# Side-chain swaps in an antibody Fv against ribosomal protein uL23

The binder, an antibody Fv, covers a patch of aromatic and aliphatic side chains on the large ribosomal subunit protein uL23 from Planctomycetota. The patch brings together the target's N-terminal segment, the end of a helix and a loop near the C-terminus. All structures and binding outcomes here come from computation, and none has been measured.

Target sequence: MDDYNIIIRPLITEQGMHFANVKGAYSFEVNKRANKTQIKNAVERIYNVKVQKVRTANRKGKYRRKGRNYGMTPSWKKAVVVLDPDFHIDLF

Starting design: VH: EVQLVESGGGLVQPGGSLRLSCAASGFTFDDSGMDWVRQAPGKGLEWVADVNLYSGKIIYNQRFKGRFTLSVDRSKNTLYLQMNSLRAEDTAVYYCARGSLLIRARDYWGQGTLVTVSS VL: DIQMTQSPSSLSASVGDRVTITCKASQDVHYFLAWYQQKPGKAPKLLIYSIDSLQTGVPSRFSGSGSGTDFTLTISSLQPEDFATYYCQQGLKTPYTFGQGTKVEIK

Predicted structure:
């Protein structure tokens, strides 16, 4: 599975950016079929870092009203990736 | 509130030198990436250099061939760009910007400071 | 270096129009693709990062799409304040590079 099929997008808020820089913990949306080892290796290759641990959680879709129609957004997988303390995600 | 304030621009003769400053506030300086980006009059944007403030690593656009030096004063939350051997083509507005380390985009920009290199 | 090529270089549009700007990268840039708006005499403003994520405070009429090498910025209903120059930018490899810009003008 290609790294960019594993790591779909970073999940970013201003508070999350601060936590990433202070605690070395970064959040991503990941492929629902990806395991922790695949996520670890993908982040290490994409960002040239060492990953200390990965935590995952399956997140349920949200109920949304769209005019007169109602539906559930798809479920998705969140990963929190903790870097080795000697590493930080660089600009390059 | 994030603020970036550039200063130090002005008129300089070819071959001259100039030091630009960027004073930063409103965020944790040491956790950020910071950039210099320039824009010649009527032209597009050109990336000059960045620094990862966590690691201290600096990367330059090679097209400036060592004429420009980025430095940091962490006690003042200030980024500098030393520009030497200036040429007419270095005439531009110089922006400092905060780069998100994760997305590699510039989410806050200063107002810019104009550098004019002319006889 | 990764070249970023925008189309069109300029366009004229009326308030309320749907506007589409494209950006083509010389190689796959993955999710490291951003869009900026710049008004005359002002600094660029980040609109969209990671292809399709809307920056805080940016109106929902702006959207991004694409993958690999081909990317699109869409303004669903053009407003008077949207007349500006738009730039795409890649963040995969240094030197980071911008498209040449697309000027959106009032018709």
């Amino acid at each position: 599975m290609d790294d960019y099929n594993i790591i779909i997008r970073p999940l970013i808020t201003e508070q999350g950016m601060h936590f990433a820089n202070v605690k070395g913990a970064y959040s991503f949306e990941v492929n629902k079929r990806a395991n922790k080892t695949q996520i670890k290796n993908a982040v290490e290759r994409i960002y040239n870092v060492k990953v200390q641990k990965v935590r995952t959680a399956n997140r349920k879709g949200k109920y949304r009203r769209k005019g007169r129609n109602y539906g559930m957004t798809p479920s998705w997988k969140k990963a929190v990736v903790v870097l080795d303390p000697d590493f930080h995600i660089d600009l390059f | 509130e994030v603020q970036l304030v550039e200063s130090g621009g002005g008129l300089v003769q070819p071959g001259g030198s100039l030091r630009l400053s960027c004073a930063a506030s409103g965020f944790t300086f040491d956790d950020s990436g910071m950039d210099w980006v320039r824009q010649a009059p009527g032209k597009g944007l050109e990336w000059v250099a960045d620094v990862n403030l966590y690691s201290g690593k600096i990367i330059y656009n090679q097209r400036f061939k060592g004429r420009f030096t980025l430095s940091v004063d962490r006690s003042k939350n200030t980024l500098y760009l030393q520009m030497n051997s200036l040429r007419a083509e270095d005439t531009a507005v110089y922006y400092c910007a905060r780069g998100s380390l994760l997305i590699r985009a510039r989410d806050y920009w200063g107002q810019g400071t104009l550098v004019t290199v002319s006889s | 270096d990764i070249q970023m090529t925008q189309s069109p270089s300029s366009l004229s549009a009326s308030v309320g129009d749907r506007v589409t700007i494209t950006c083509k990268a010389s190689q796959d840039v993955h999710y490291f693709l951003a869009w900026y708006q710049q008004k005359p005499g002002k600094a660029p403003k980040l609109l969209i990062y990671s292809i399709d994520s809307l920056q805080t405070g940016v109106p929902s009429r702006f959207s991004g799409s694409g993958s690999g090498t081909d990317f699109t910025l869409t303004i669903s209903s053009l407003q008077p304040e949207d007349f500006a120059t738009y730039y795409c930018q890649q963040g995969l490899k240094t030197p980071y590079t911008f498209g040449q810009g697309t000027k959106v003008e009032i018709k």

Numbering runs sequentially along each chain, without an antibody numbering scheme. Binder residues are marked heavy-chain or light-chain, and all others belong to the target.

In the starting design, heavy-chain L102 of CDR-H3 sits among P10, I12, F28, Y47 and I89, and heavy-chain Y54 rests on H88. Light-chain H30, Y31 and F32 of CDR-L1 cover Y4, I7, P10 and Y47. Light-chain Y49 lies against I12, and light-chain D52 forms a salt bridge with R9.

1. The first mutant combines heavy-chain L101N and L102Y with light-chain H30N. Heavy-chain L101 grazes I89 and D90, heavy-chain L102 fills the hydrophobic pocket around F28, and light-chain H30 rests on Y4. With these swaps in place, predicted binding is weaker than for the starting design, which is kept. No reliable pose emerges. Tyrosine may fit the leucine's pocket poorly, but the swaps cannot be separated.

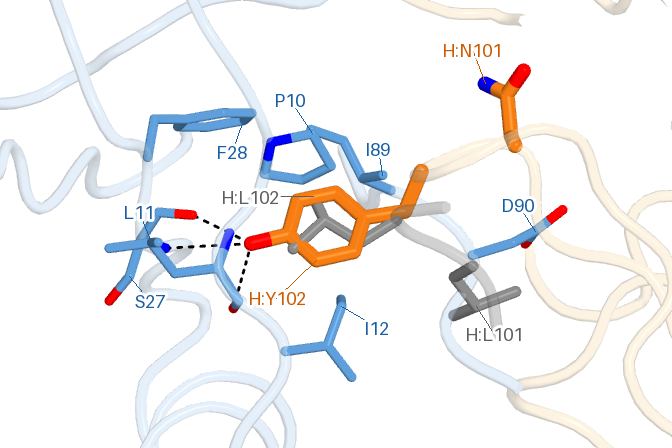
Heavy-chain L102Y and L101N near P10, I12, F28, I89 and D90, with old side chains gray, new ones orange and target residues blue. Here and below, any dashes link polar atoms that lie close in one sampled model; the description keeps to bonds found in a majority of the models.

2. Heavy-chain G33V alters a CDR-H1 glycine with no steady target contact, and heavy-chain R104M replaces a CDR-H3 arginine at the edge of I46 and Y47. What the pair produces is much weaker predicted binding, and it is dropped. The binder has no dependable placement. A branched valine may crowd its loop, or the arginine's polar end may be missed.

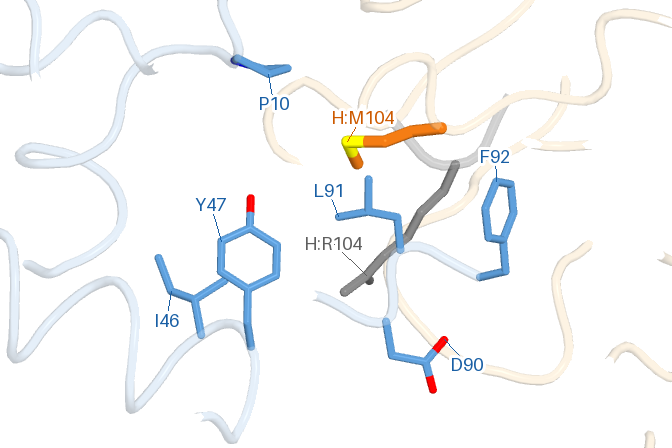
Heavy-chain R104M with I46, Y47 and neighboring target residues.

3. Light-chain F32R removes a ring that lies against Y4, while light-chain K93Y changes a CDR-L3 residue with no lasting contact. Against the starting design, this mutant likely loses on binding by a wide margin and is discarded. Its pose is uncertain. A charged arginine is plausibly a poor substitute for phenylalanine on this aromatic surface, though the other swap may contribute.

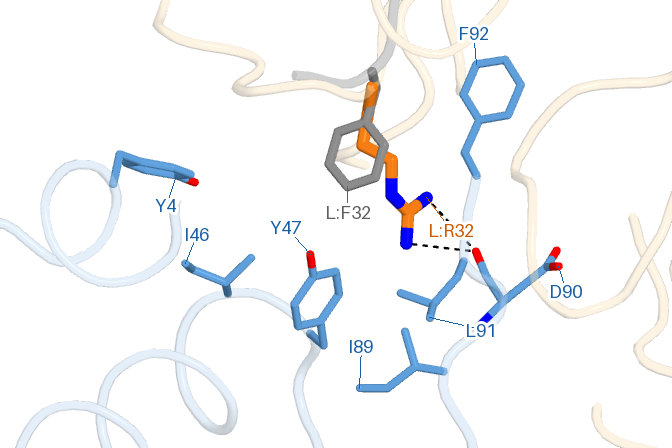
Light-chain F32R with Y4, I46, Y47 and I89 through F92.

4. Heavy-chain D31K reverses the charge of a CDR-H1 residue that just reaches H88. With the lysine in place, predicted binding is stronger, and this mutant becomes the best design so far. The lysine brushes N21, H88 and D90. Because these contacts are light, the gain from this single swap probably comes from replacing a negative charge with a positive one near the acidic D90.

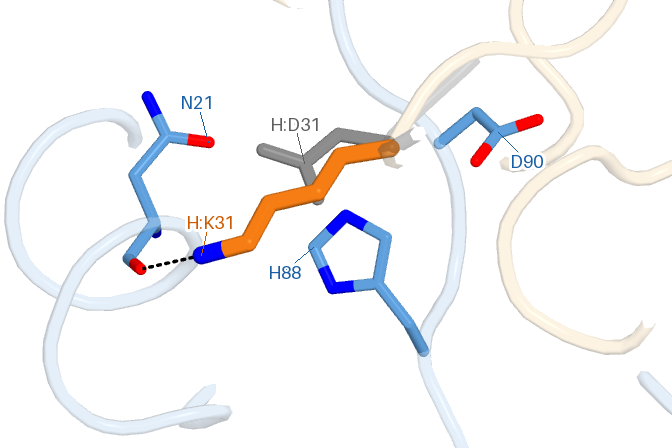
Heavy-chain D31K with N21, H88 and D90, the old binder laid onto the new pose.

5. Heavy-chain Y54F and light-chain Y31F each remove a hydroxyl. The heavy-chain tyrosine, in CDR-H2, lies along D86, F87 and H88 and hydrogen-bonds to the P85 backbone. The light-chain tyrosine covers I8, R9 and P10 and hydrogen-bonds to Y47. The pair produces tighter predicted binding, and both swaps are carried forward. The hydrogen bonds disappear, but both rings keep their packing, and light-chain F31 also reaches Y4 and I7. Ring contact appears to matter more here than the hydroxyls.

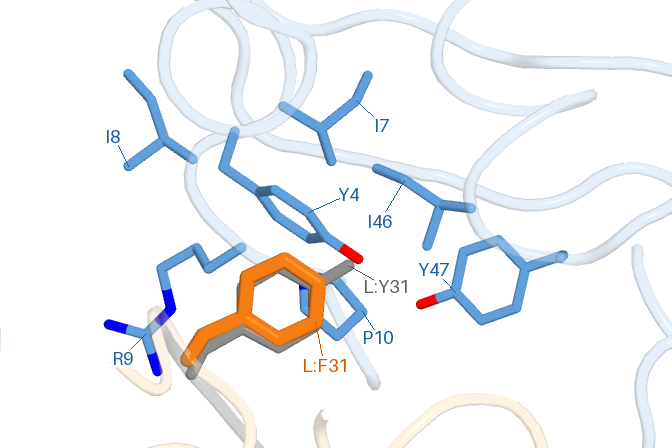
Light-chain Y31F with Y4, I7 through P10, I46 and Y47.

6. Heavy-chain S32A trims a CDR-H1 serine at the fringe of D90. Against the best design so far, it likely ties on binding and is not adopted. Alanine makes the same marginal contact, which suggests that the hydroxyl contributes little.

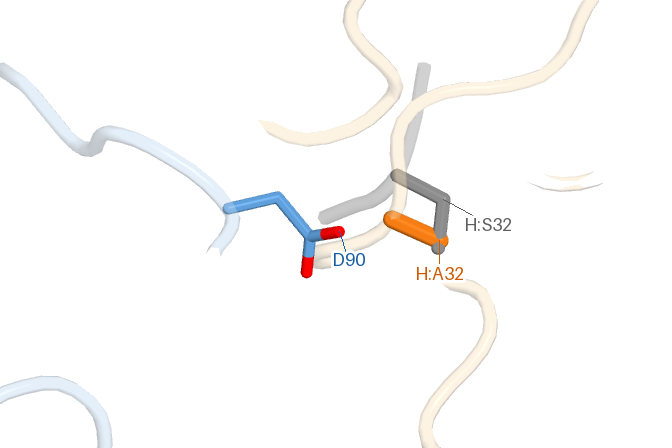
Heavy-chain S32A beside D90.

7. Heavy-chain G33S and L102A are combined with light-chain H30Y and K93S. Heavy-chain G33 now hydrogen-bonds to D90 through its backbone. Heavy-chain L102 fills its pocket, which now includes L91, and makes backbone hydrogen bonds to Y47 and D90. Light-chain H30 rests on Y4, and light-chain K93 has no steady partner. With these swaps in place, predicted binding is far weaker, and none is kept. No convincing pose is found. Alanine would leave the pocket largely empty, a plausible cause that this mutant does not isolate.

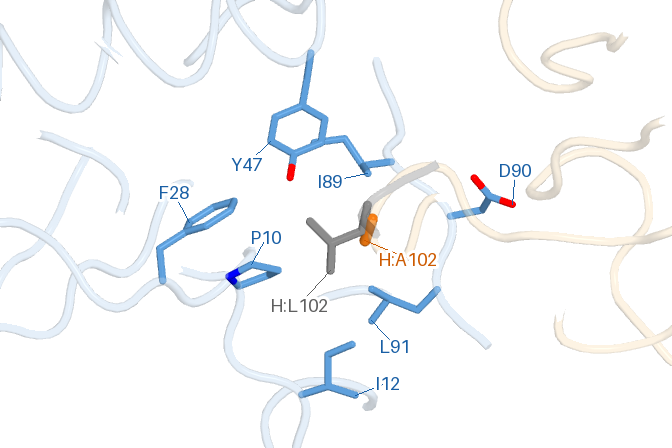
Heavy-chain L102A, laid onto the earlier design's pose, with P10, I12, F28, Y47 and I89 through L91.

8. Heavy-chain G99I adds bulk to a CDR-H3 position that skims D90, and light-chain H30F replaces the histidine on Y4. The result is weaker predicted binding, so the best design so far stands. The isoleucine finds no steady contact. Light-chain F30 still meets Y4, but light-chain F31 no longer does. Either a less flexible CDR-H3 or a rearrangement around Y4 could account for the loss.

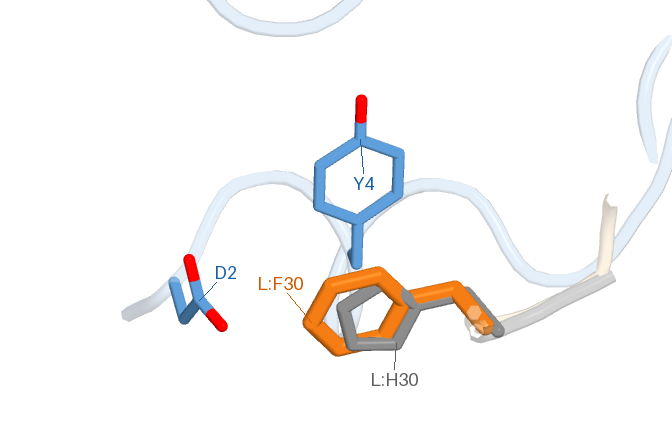
Light-chain H30F with D2 and Y4.

9. This mutant carries heavy-chain S100Y and R104S with light-chain F32W and L92A. Heavy-chain S100 hydrogen-bonds to the D90 backbone and lies against L91 and F92, while heavy-chain R104 hydrogen-bonds to the I46 backbone. Light-chain F32 touches Y4, I46 and Y47, and light-chain L92 touches Y4. Against the best design so far, the mutant likely loses heavily on binding and is set aside. The pose shifts, heavy-chain Y100 moves to I12 and M17, and both backbone bonds are lost. Light-chain W32 hydrogen-bonds to Y4 and meets Y47 and L91, but light-chain A92 loses Y4. Heavy-chain G33 leaves D90, and heavy-chain F54 leaves D86 and F87. The new contacts apparently cannot replace the original fit.

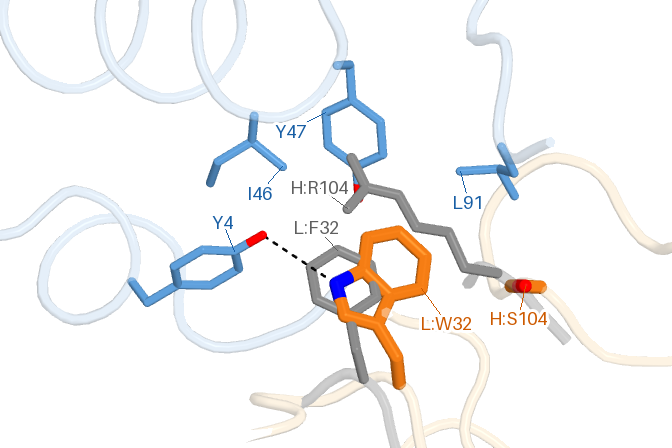
Light-chain F32W and heavy-chain R104S with Y4, I46, Y47 and L91.

10. Heavy-chain G33S adds a side chain where the backbone bonds to D90, and heavy-chain F54Y restores the hydroxyl on the ring covering D86, F87 and H88. With both in place, predicted binding is about the same, and neither is adopted. The serine hydrogen-bonds to D90, while the tyrosine regains the P85 backbone and loses its packing on D86. Unless the swaps offset each other, either ring serves, hinting that the gain in mutant 5 owes more to light-chain F31.

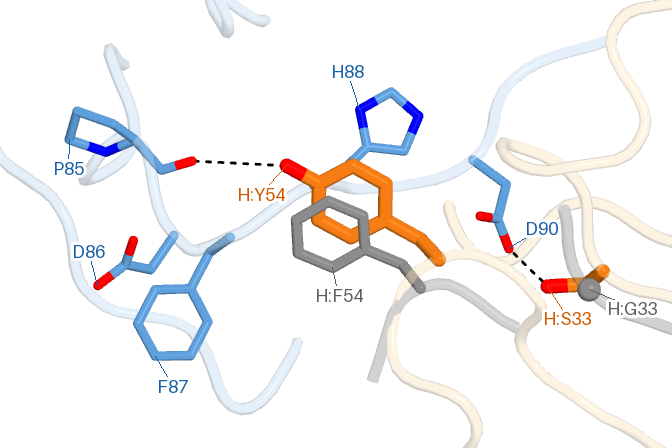
Heavy-chain F54Y and G33S with P85 through H88 and D90.

11. Heavy-chain K31R and G99N accompany light-chain F32R and S53A. Heavy-chain K31 rests on H88, and heavy-chain G99 skims D90. Light-chain F32 lies against Y4, I46 and Y47, and light-chain S53 of CDR-L2 hydrogen-bonds to R9. The combination produces much weaker predicted binding and is dropped. The pose is unresolved, as in mutant 3. The shared light-chain F32R is a reasonable suspect, although it is never tested alone.

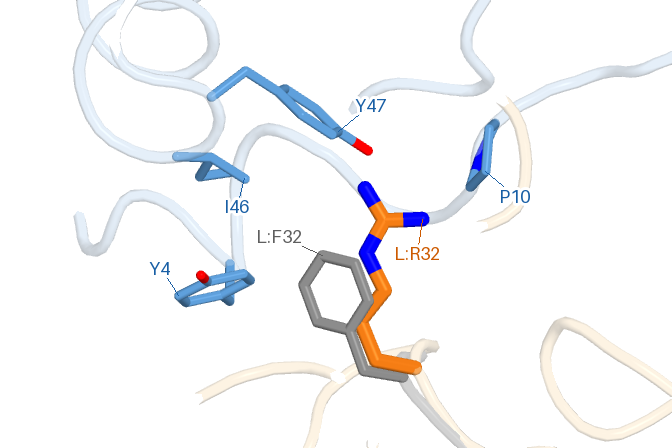
Light-chain F32R, laid onto the earlier design's pose, with Y4, P10, I46 and Y47.

12. Heavy-chain G33S and L101T change residues that meet D90, the glycine through a backbone hydrogen bond and the leucine through packing. Light-chain L92K changes a CDR-L3 residue on Y4. Against the best design so far, this mutant likely wins on binding, and all its swaps are carried forward. Heavy-chain S33 hydrogen-bonds to D90. Heavy-chain T101 touches I89 and bonds to D90 through both backbone and side chain. Light-chain K92 keeps Y4, while light-chain F31 loses Y4 and light-chain F32 loses Y47. Small hydroxyl side chains plausibly suit the carboxylate, though no swap earns the credit alone.

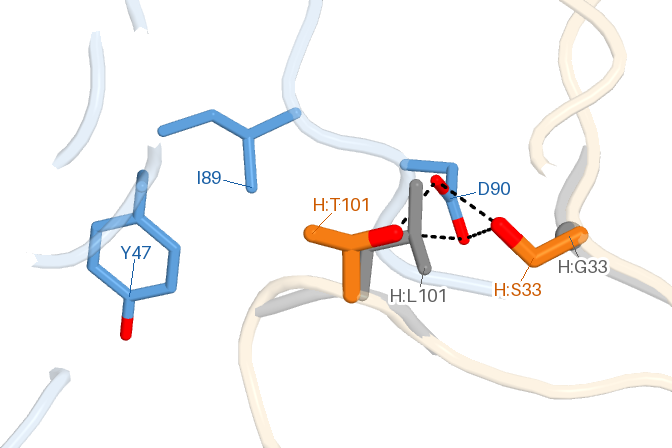
Heavy-chain L101T and G33S with Y47, I89 and D90.

13. Heavy-chain S33A, F54T and S100I are joined by light-chain D52E. Both serines hydrogen-bond to D90, and heavy-chain S100 also touches L91 and F92. The phenylalanine covers D86 through H88, and the aspartate pairs with R9. With these swaps in place, predicted binding is far weaker, and the mutant is discarded. Light-chain E52 preserves the salt bridge, but heavy-chain A33 loses contact, heavy-chain T54 only grazes H88 and heavy-chain I100 only grazes I12. Heavy-chain T101 loses hydrogen bonds to D90, and heavy-chain I103 moves from F92 to P10 and I12. A loosened hold on the target's C-terminal loop is the likely explanation.

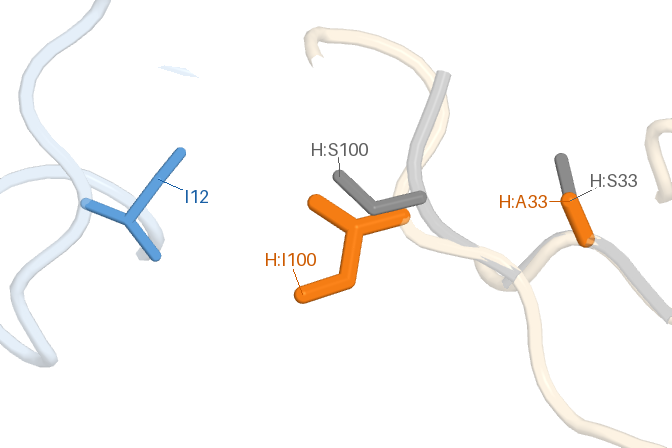
Heavy-chain S100I and S33A with I12, the old binder laid onto the new pose.

14. Heavy-chain T28D, S32A and I103V alter, respectively, a CDR-H1 residue with no steady contact, the serine bordering D90 and a CDR-H3 residue on F92. What they produce is essentially unaltered predicted binding, and they are not kept. Each new residue repeats its predecessor's contacts, so valine seems large enough to cover F92.

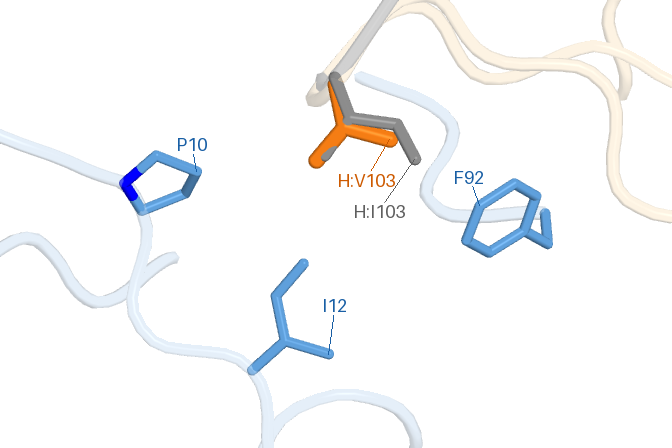
Heavy-chain I103V with P10, I12 and F92.

15. Heavy-chain S33N and L102R replace a hydrogen-bonding partner of D90 and the pocket leucine. Light-chain F31Y returns a hydroxyl to the ring on I8, R9 and P10. Against the best design so far, the mutant likely loses badly on binding and is dropped. It has no trustworthy pose. Burying arginine in a hydrophobic pocket should be costly. Together with the tyrosine and alanine mutants, this suggests a need for a nonpolar side chain of leucine's size, although other swaps are present each time.

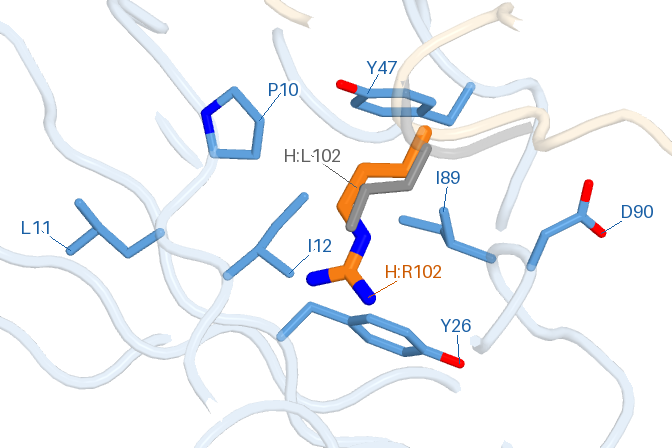
Heavy-chain L102R with P10, I12, Y26, Y47, I89 and D90.

16. Heavy-chain S32A and I103V return with heavy-chain D107G and light-chain S53V. Heavy-chain S32 borders D90, heavy-chain I103 and D107 of CDR-H3 both touch F92, and light-chain S53 now has no steady contact. With these swaps in place, predicted binding is stronger, and all are carried forward. Heavy-chain V103 reaches L91 as well as F92, and heavy-chain G107 only brushes F92. Heavy-chain R98 gains a salt bridge to D90 and a hydrogen bond to the F92 backbone. Heavy-chain S33 lets go of D90, while heavy-chain T101 rearranges its bonds there and leaves I89. The tie in mutant 14 points toward the two additional swaps. Since light-chain V53 makes no steady contact, one reading is that removing the aspartate frees heavy-chain R98 to engage the target.

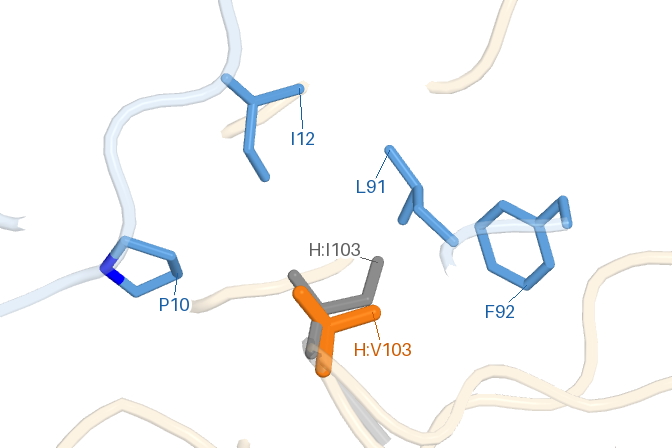
Heavy-chain I103V with P10, I12, L91 and F92.

17. Heavy-chain T28D and I58K change CDR-H1 and CDR-H2 residues with no steady contact, and heavy-chain R106F changes a CDR-H3 residue that skims F92. They produce little change in predicted binding and are not adopted. The new charges find no partner, and the ring only skims F92, consistent with these positions being peripheral.

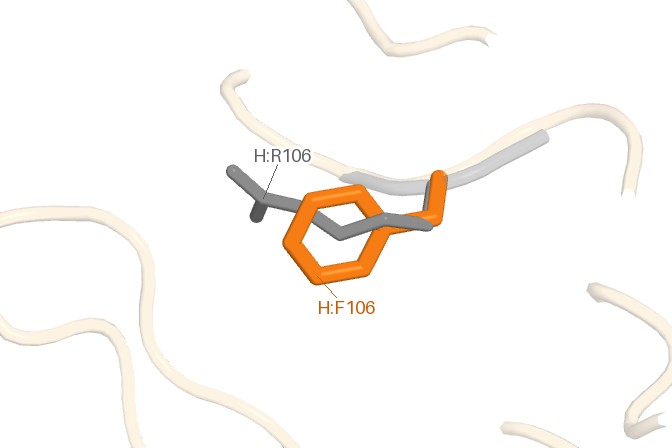
Heavy-chain R106F, with no target residue close enough to be drawn.

The best design overall is mutant 16, which has a confidently modelled interface and is predicted to bind far better than the starting design. It carries heavy-chain D31K, S32A, G33S, Y54F, L101T, I103V and D107G, and light-chain Y31F, S53V and L92K.

Final design: VH: EVQLVESGGGLVQPGGSLRLSCAASGFTFDKASMDWVRQAPGKGLEWVADVNLFSGKIIYNQRFKGRFTLSVDRSKNTLYLQMNSLRAEDTAVYYCARGSTLVRARGYWGQGTLVTVSS VL: DIQMTQSPSSLSASVGDRVTITCKASQDVHFFLAWYQQKPGKAPKLLIYSIDVLQTGVPSRFSGSGSGTDFTLTISSLQPEDFATYYCQQGKKTPYTFGQGTKVEIK

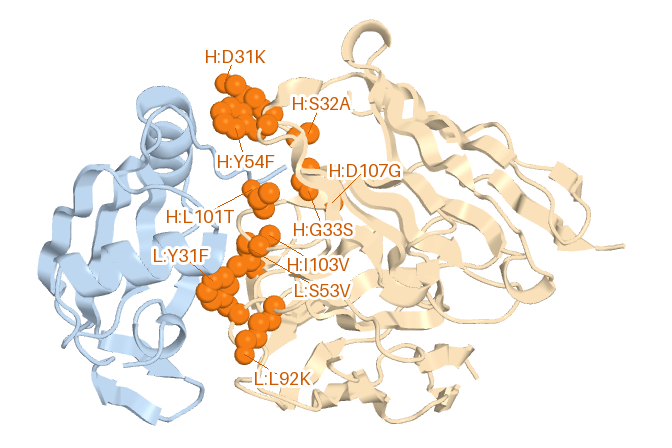
The whole final complex, with the target pale blue, the binder pale orange and side chains that differ from the start as orange spheres.

On this target, the predictions favor a leucine at heavy-chain 102, seated among P10, F28, Y47, I89 and L91, with its backbone bonded to Y47 and D90. Around D90 they favor small hydroxyl residues at heavy-chain 100 and 101, arginine at heavy-chain 98, and lysine over aspartate at heavy-chain 31. The final design also has glycine in place of aspartate at heavy-chain 107, and heavy-chain R104 bonded to the I46 backbone.

The surrounding surface appears to want rings and aliphatic side chains. Phenylalanine or tyrosine at heavy-chain 54 covers F87 and H88. Light-chain F31 covers I8 through P10, and light-chain H30 and F32 cover Y4. Heavy-chain V103 and Y108 and light-chain L46 and Y49 enclose F92. An acidic residue at light-chain 52 complements R9.

The predictions disfavor mutants with tyrosine, alanine or arginine at heavy-chain 102, arginine or tryptophan at light-chain 32, larger side chains at heavy-chain 99 or 100, or no arginine at heavy-chain 104. Each of these swaps occurs alongside others, so these cautions remain inferences.